The target is probable chorismate pyruvate-lyase from Aliidiomarina minuta.

Target sequence: MVSDTLFSGSRWDFLRPKTIPDTLANWLFDSGSLTAKLKALNPDFEVEVLRHANGRIYHDEVALLEKDVPCQVREVILRSAGLPVVFARSVIPNADDASLNALNSIGNQPLGEALFSRSDVTHGPIAVTQFSAQSNMASFNEELLGSRQALWGRRRKFEITDNPVLVTEVFLSSAPCYKEPA

Starting minibinder sequence: SPLLRELAELRAALRELEARIEEMERELEAQGGDGDEELKAAIDQAKKEALLIKGRIERVERMYAAQQ

Predicted starting complex, target first:
Amino acid sequence: MVSDTLFSGSRWDFLRPKTIPDTLANWLFDSGSLTAKLKALNPDFEVEVLRHANGRIYHDEVALLEKDVPCQVREVILRSAGLPVVFARSVIPNADDASLNALNSIGNQPLGEALFSRSDVTHGPIAVTQFSAQSNMASFNEELLGSRQALWGRRRKFEITDNPVLVTEVFLSSAPCYKEPA
Amino acid sequence: SPLLRELAELRAALRELEARIEEMERELEAQGGDGDEELKAAIDQAKKEALLIKGRIERVERMYAAQQ
Repeated sequence: MVSDTLFSGSRWDFLRPKTIPDTLANWLFDSGSLTAKLKALNPDFEVEVLRHANGRIYHDEVALLEKDVPCQVREVILRSAGLPVVFARSVIPNADDASLNALNSIGNQPLGEALFSRSDVTHGPIAVTQFSAQSNMASFNEELLGSRQALWGRRRKFEITDNPVLVTEVFLSSAPCYKEPA
Repeated sequence: SPLLRELAELRAALRELEARIEEMERELEAQGGDGDEELKAAIDQAKKEALLIKGRIERVERMYAAQQ
């Protein structure tokens, strides 16, 4: 009965929430490269690849992909100064396309740099969700970081030569977007 | 059946999305129908997603019927 996905229970919304702090909003709705933003804060940046293989897409992801095609799923932790700050999940179609093959071959390199370095990539609108403290995503964060809280995620659809690529980024509890200014 | 489970999940997702669209449309109506561009864009994008879900439901229904 219950879906066993990390994004179970999420409701993705294109409308900017009216009640979130400006610090959080500046991170959620920054249309540029998240990797570049993290590196600008601290050059001690690392991509830890958890999985990059053929995989089943989540039901909440299906509506954003116009075709039911086999996909590669890439899941990573972005680390800043050794701390896990972002969980990212990318859904990349298995198509006979040189650009998609390049994305599926990047190894430990940041996917965002590959996407934002290309002039042939169309960037879709940002949708956001809040994962409750009781969510699977919050449990994942608790296993990594020892704390449990509500977490914010963002999602964009990119298009590369008519091939959709879906990128979801969840700000983990140690992320700078949750820190109050002094 | 995996197909019937998928249909149930897609139909639930569609219901939730349609409820959100209705909520946003009520907000736009409260602004006299000339609400800000951000609200209009969010509604338009959500409606595109609803169409994609409906199309997926139709494809899965055809697959299920073909197995009968």

All structures and binding effects described here are predicted by computation, and none is measured in a laboratory.

What do R20Q in the binder's first helix and I53T in its second do to the starting design?

The mutant scores below the start, which remains the running best. One substitution removes a positive charge and the other trades a hydrophobic side chain for a small polar one. Neither design can be placed reliably on the target, so contacts cannot explain the difference.

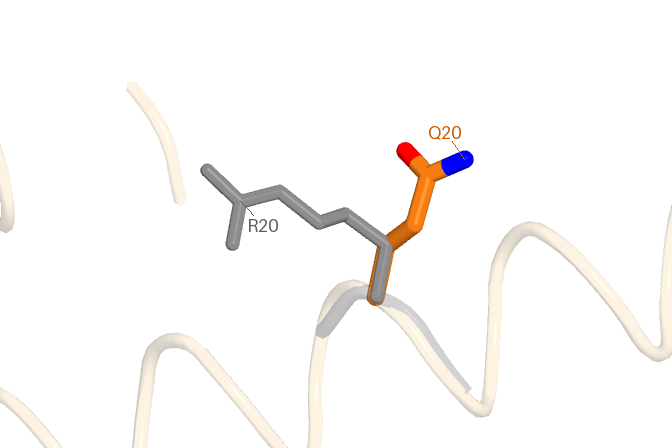
R20Q, with the old binder laid onto the new pose, the old side chain gray and the new one orange; target residues, blue in close-ups, are too distant to appear here. Only one of the repeated predictions is pictured each time, with dashes for its possible hydrogen bonds; only those that persist from model to model count as bonds in the text.

How does the binder fare with A46I and E49T, both in helix 2?

Predicted affinity decreases, and the start is kept. Both new side chains are beta-branched, which helices tend to disfavor, but without a dependable pose for either design the cause stays open.

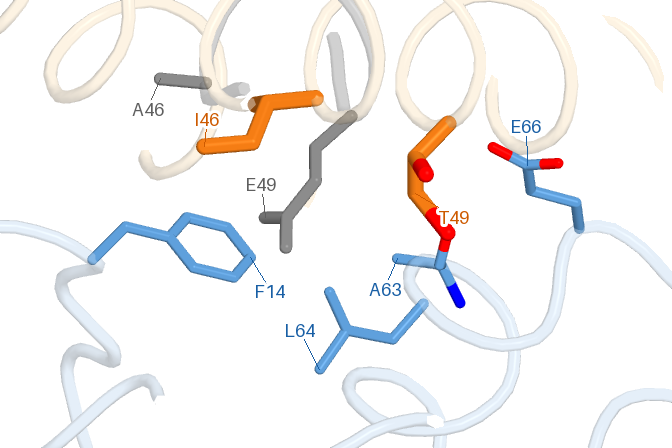
A46I and E49T with the target's F14, A63, L64 and E66.

What follows from putting a proline into helix 2 with R56P?

This mutant scores far above the start and becomes the running best. A well-defined pose appears, with binder P56 against the target's L65. Proline often bends a helix, so the gain may come from a change in shape as well as from that nonpolar contact.

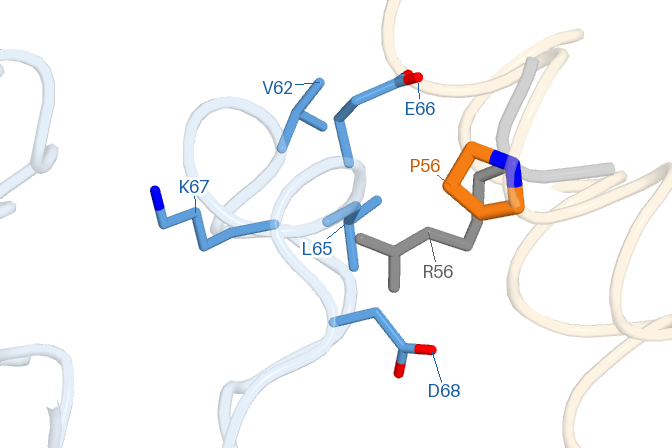
R56P with the target's V62, L65, E66, K67 and D68.

What happens when E6L, R20K and L52V are added?

The modelled interaction gets much weaker. In the running best, binder E6 rests on target H59, binder R20 forms a salt bridge with target D13, and binder L52 lies against target E66. The mutant has no reliable placement, although lysine keeps the positive charge, and no single substitution can be blamed.

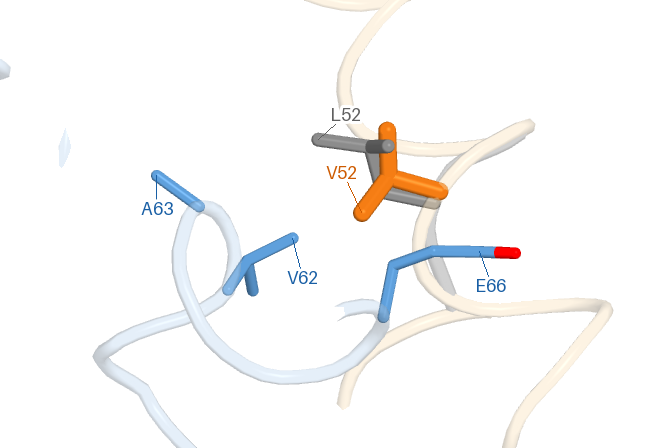
L52V, laid onto the earlier pose, with the target's V62, A63 and E66.

How does R20Q alone affect the design carrying P56?

It is predicted to be strongly deleterious. Neutral glutamine cannot replace arginine's salt bridge to the target's D13, and the pose becomes uncertain. That charge pair appears to anchor this version of the binder.

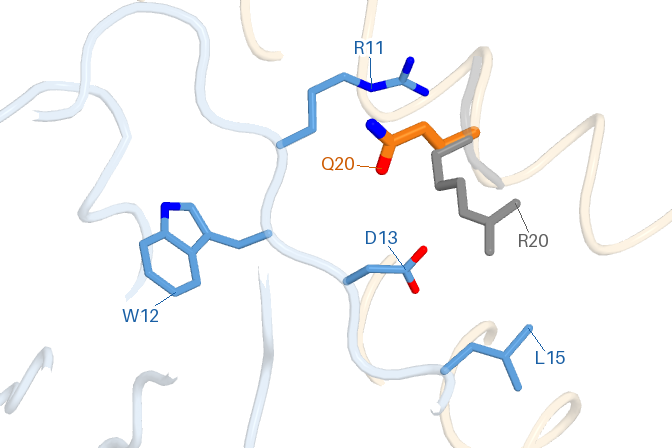
R20Q, laid onto the earlier pose, with the target's R11, W12, D13 and L15.

What about trading two charges for hydrophobic side chains, with R20L and E49M?

By the model, this mutant is far less likely to bind. Binder E49 packs against the target's F14 and V62 in the running best, a setting that could suit methionine, yet the mutant finds no clear pose. Losing the salt bridge to target D13 is a plausible cause, as with R20Q.

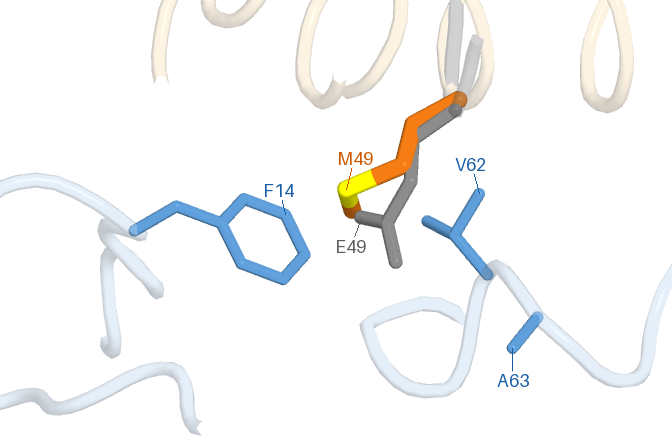
E49M, laid onto the earlier pose, with the target's F14, V62 and A63.

Where do M24F in helix 1 and A42N in helix 2 leave the design?

It scores far below the running best. Beforehand, binder M24 touches target L15, and binder A42 touches target F14 and L15; afterward, the placement is uncertain. A rigid ring may crowd this hydrophobic patch, or a polar amide may suit it poorly.

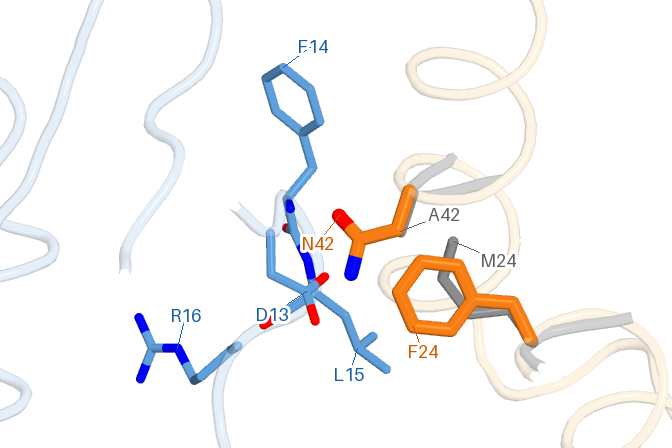
M24F and A42N, laid onto the earlier pose, with the target's D13, F14, L15 and R16.

What comes of combining R20Q, E49M and L52V?

Predicted affinity increases, and all three are carried forward. The pose shifts. Binder Q20 gives up the salt bridge but packs against target D13 and hydrogen-bonds to the backbone of target W12 and F14. Binder M49 lies on the target's F14, A63 and L64, while binder V52 meets target A63 as well as E66.

Elsewhere, binder E23, M24 and A42 gain contacts with target L15, F14 and P125, respectively. Binder L39 and A42 leave target L15, and binder E38 loses a hydrogen bond to the backbone of target R16. Each substitution has appeared in a lower-scoring mutant, so they seem to depend on one another, perhaps because better hydrophobic packing supports a pose that suits glutamine.

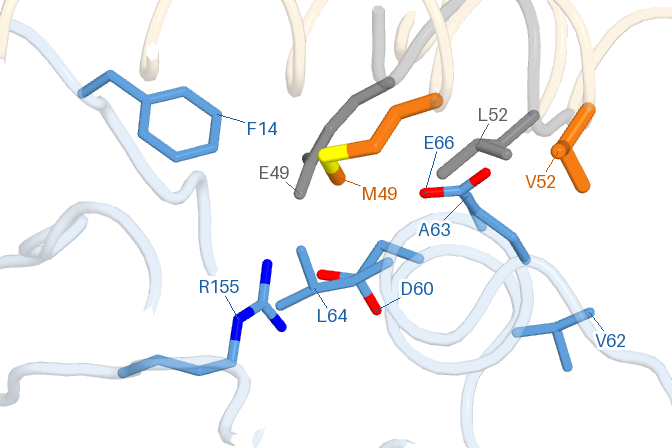
E49M and L52V with target residues including F14, A63, L64 and E66.

What is the effect of E16D together with I53T?

The modelled interaction gets stronger, making this the running best. Binder E16 only grazes the target's R11, whereas the shorter D16 packs against it and forms a salt bridge. Binder T53 keeps little of isoleucine's contact with target A63. The new charge pair is the likelier source of the gain, though neither substitution is tested alone.

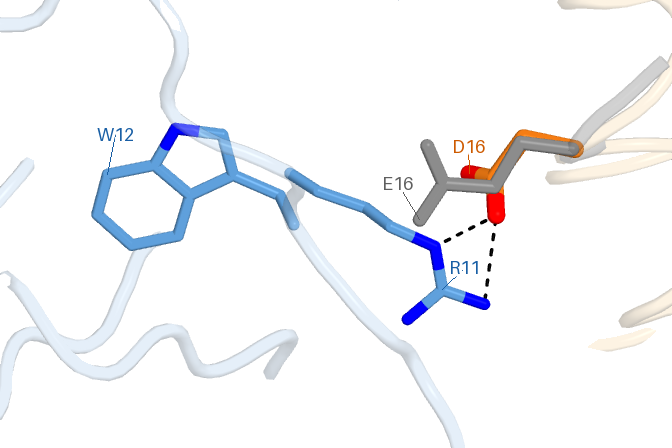
E16D with the target's R11 and W12.

How does the design respond to Q20F, E23F and A46Q?

Predicted affinity falls sharply. In the running best, binder Q20 bonds to the target's backbone, binder E23 touches target L15, and binder A46 sits against target F14. The mutant lacks a trustworthy pose. Phenylalanine cannot supply glutamine's hydrogen bonds, and the added bulk may also crowd the target's loop.

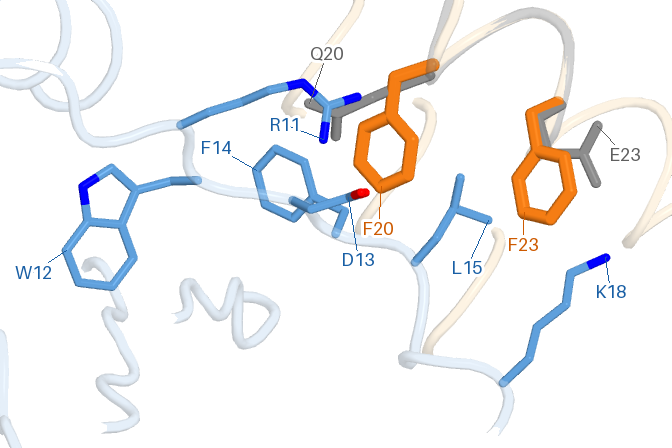
Q20F and E23F, laid onto the earlier pose, with target residues including W12, D13, F14 and L15.

What do A13L and K48A do as a pair?

They are predicted to be beneficial, and both join the running best. Binder A13 has no consistent contact, but L13 reaches the target's helical residues H59 and D60. Binder A48 packs against target E66, as the lysine does. Leucine's longer reach plausibly extends the interface, though K48A may contribute too.

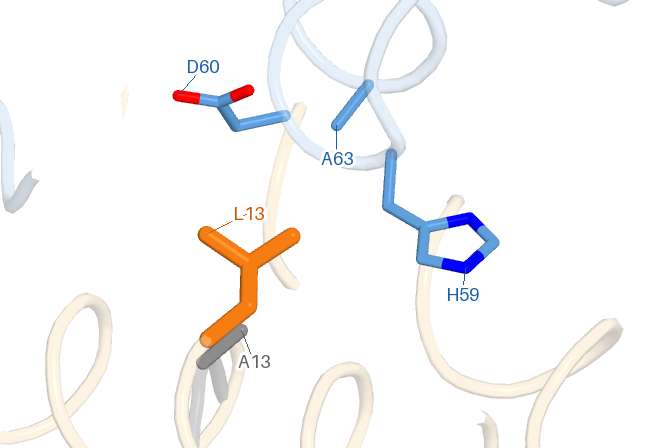
A13L with the target's H59, D60 and A63.

What if aromatic rings enter helix 1 through L13Y and E27F?

The mutant scores far below the running best. Binder L13's packing on target H59 and D60 gives way to an uncertain pose, while binder E27 has no steady contact to lose. Tyrosine may be too bulky for the leucine's place, but an effect of E27F cannot be excluded.

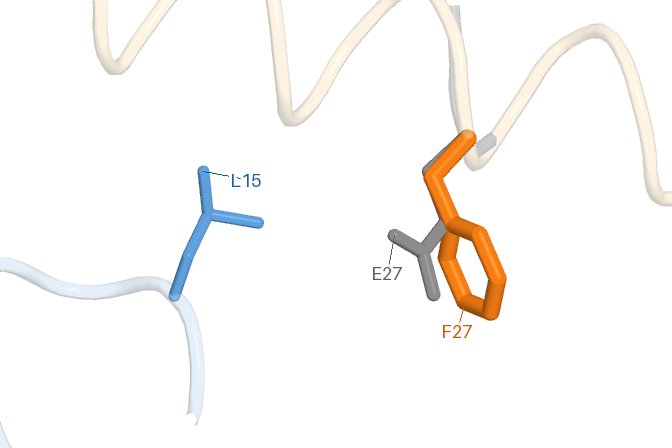
E27F, laid onto the earlier pose, with the target's L15.

How do Q20L, K40I and L51K change the prediction?

Binding becomes much less likely in the model, and no clear pose remains. Binder K40 and L51 have no regular partner on the target, so suspicion falls on Q20L. Leucine is close to glutamine in size, but its side chain cannot hydrogen-bond to the backbone of target W12 and F14.

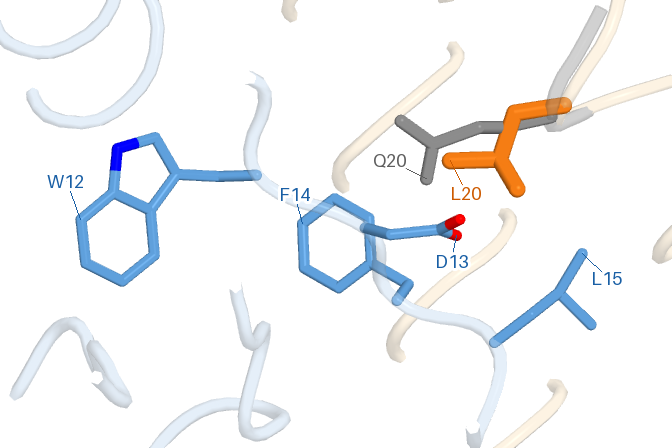
Q20L, laid onto the earlier pose, with the target's W12, D13, F14 and L15.

What results from M24Y with Q45M?

The modelled interaction weakens greatly. Binder Y24 keeps the packing on target F14 and L15 and adds hydrogen bonds to the target's D13 and F14 backbone. Binder M45 still touches target F14, L64 and P125, but loses glutamine's hydrogen bonds to target E66 and K157.

Binder Q20 also loses its contact with target D13 and its bond to target F14, binder A42 leaves target P125, and binder E23 comes near the like charge of target D13. The new bonds apparently fail to repay these costs.

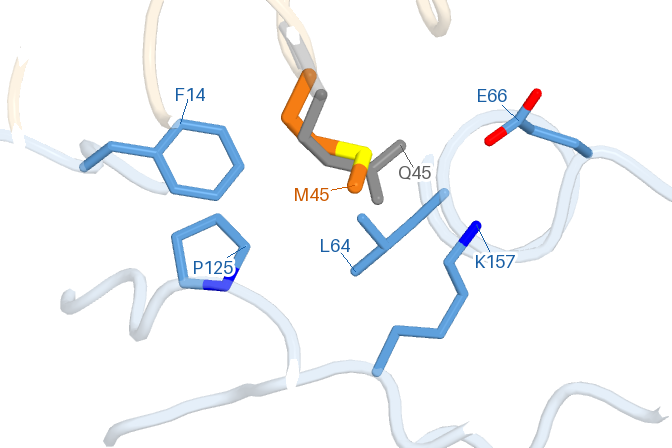
Q45M with the target's F14, L64, E66, P125 and K157.

How does a mutant carrying L10V, D16Y and E27H compare?

It scores far below the running best and cannot be placed with confidence. Tyrosine cannot keep binder D16's salt bridge to target R11, and valine shortens the side chain with which binder L10 reaches target H59. Either could matter, while binder E27 has no stable contact to begin with.

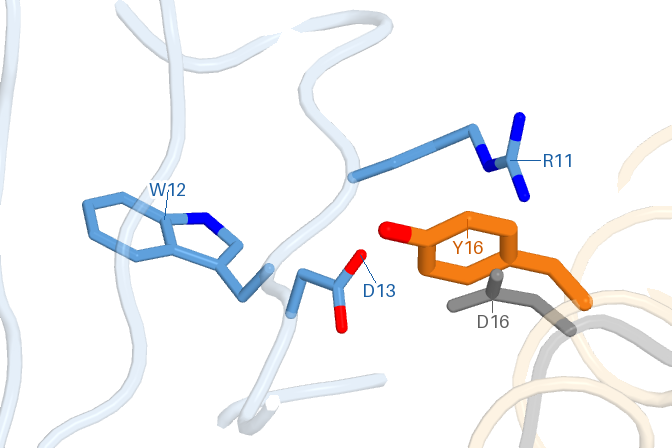
D16Y, laid onto the earlier pose, with the target's R11, W12 and D13.

What does exchanging one hydrophobic residue for another, M49I, do?

Predicted affinity decreases steeply. Binder I49 still touches the target's F14, A63 and L64, but binder L13 loses target H59, and binder Q45 loses its hydrogen bonds to target E66 and K157. Branched isoleucine probably seats the helices differently from flexible methionine, disturbing contacts some distance away.

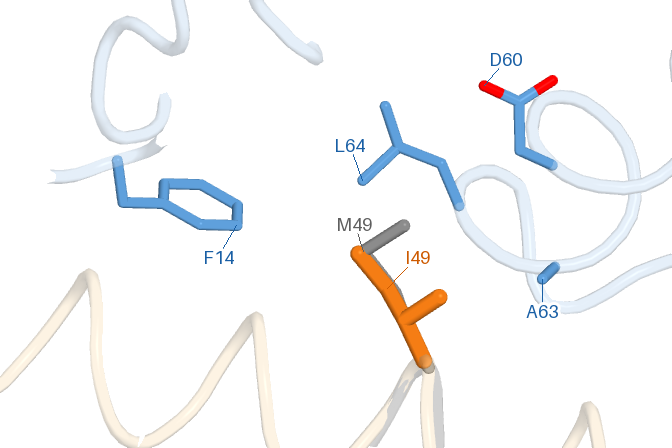
M49I with the target's F14, D60, A63 and L64.

What happens with A46N and V52A in helix 2?

The pair is predicted to be highly deleterious. Binder A46 and V52 lie against target F14 and A63, respectively, in the running best, and the mutant has no dependable pose. Asparagine may be too large or polar beside the ring, and alanine may be too short to replace valine.

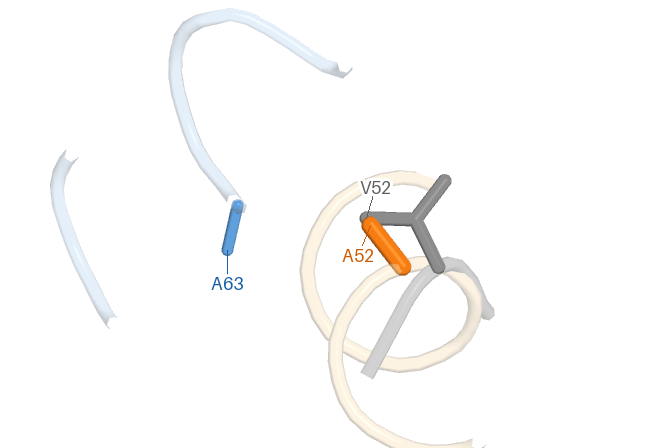
V52A, laid onto the earlier pose, with the target's A63.

How do L13M, A42M and A48P fare together?

The mutant scores below the running best and is not kept. Each position retains its target partners: H59 and D60 for binder M13, F14 and P125 for binder M42, and E66 for binder P48. Binder E6 gains a hydrogen bond to target H59, but binder Q45 loses those to target E66 and K157, perhaps because proline distorts the helix a turn away.

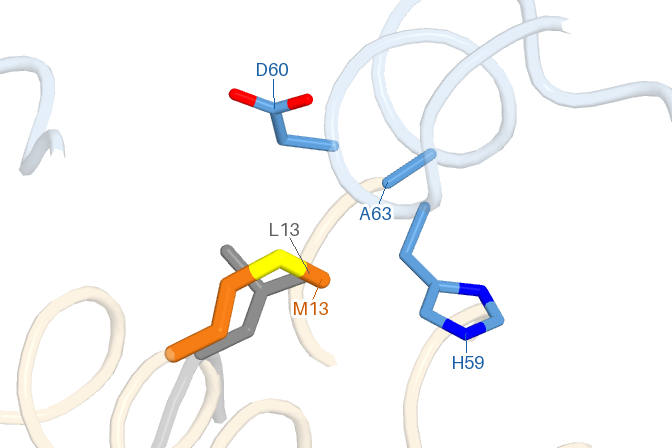
L13M with the target's H59, D60 and A63.

The best design overall carries A13L, E16D, R20Q, K48A, E49M, L52V, I53T and R56P. It scores far above the start and has a confidently predicted interface.

Final sequence: SPLLRELAELRALLRDLEAQIEEMERELEAQGGDGDEELKAAIDQAKAMALVTKGPIERVERMYAAQQ

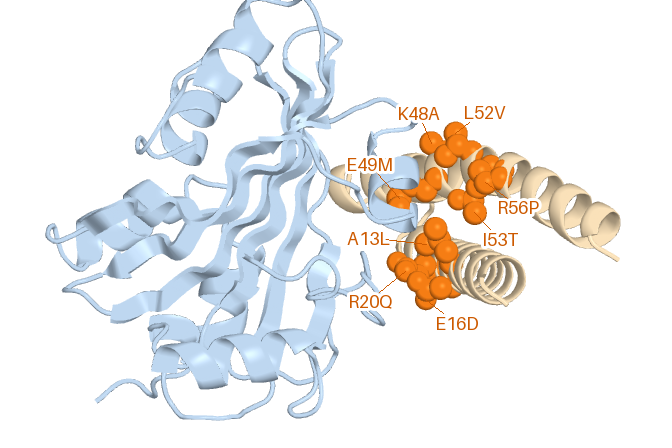
The whole final complex, with the target pale blue, the binder pale orange and side chains that differ from the start as orange spheres.

The predictions favor a binder that surrounds the target's F14 and neighboring L15, A63, L64 and P125 with well-fitted nonpolar side chains: flexible methionines at binder positions 24 and 49, small alanines at 42 and 46, and valine at 52. Binder leucines at 10 and 13 extend the packing to target H59. Proline at 56 is favored as the change that first yields a clear pose, although it has no steady target contact in the final design.

Around this core, the model prefers specific polar partners: binder D16 for target R11, binder Q20 for the backbone of target W12 and F14, and binder Q45 for target E66 and K157. Q20 is favored only in the company of binder M49 and V52; before those arrive, arginine scores far higher.

The clearest thing to avoid is isoleucine at binder position 49. Mutants with several substitutions also argue, less directly, against hydrophobic residues at 20 or 45, aromatic rings at 13, 16 or 24, and polar amides at 42 or 46. Every mutant seen to keep its packing but lose binder Q45's hydrogen bonds has lower predicted affinity.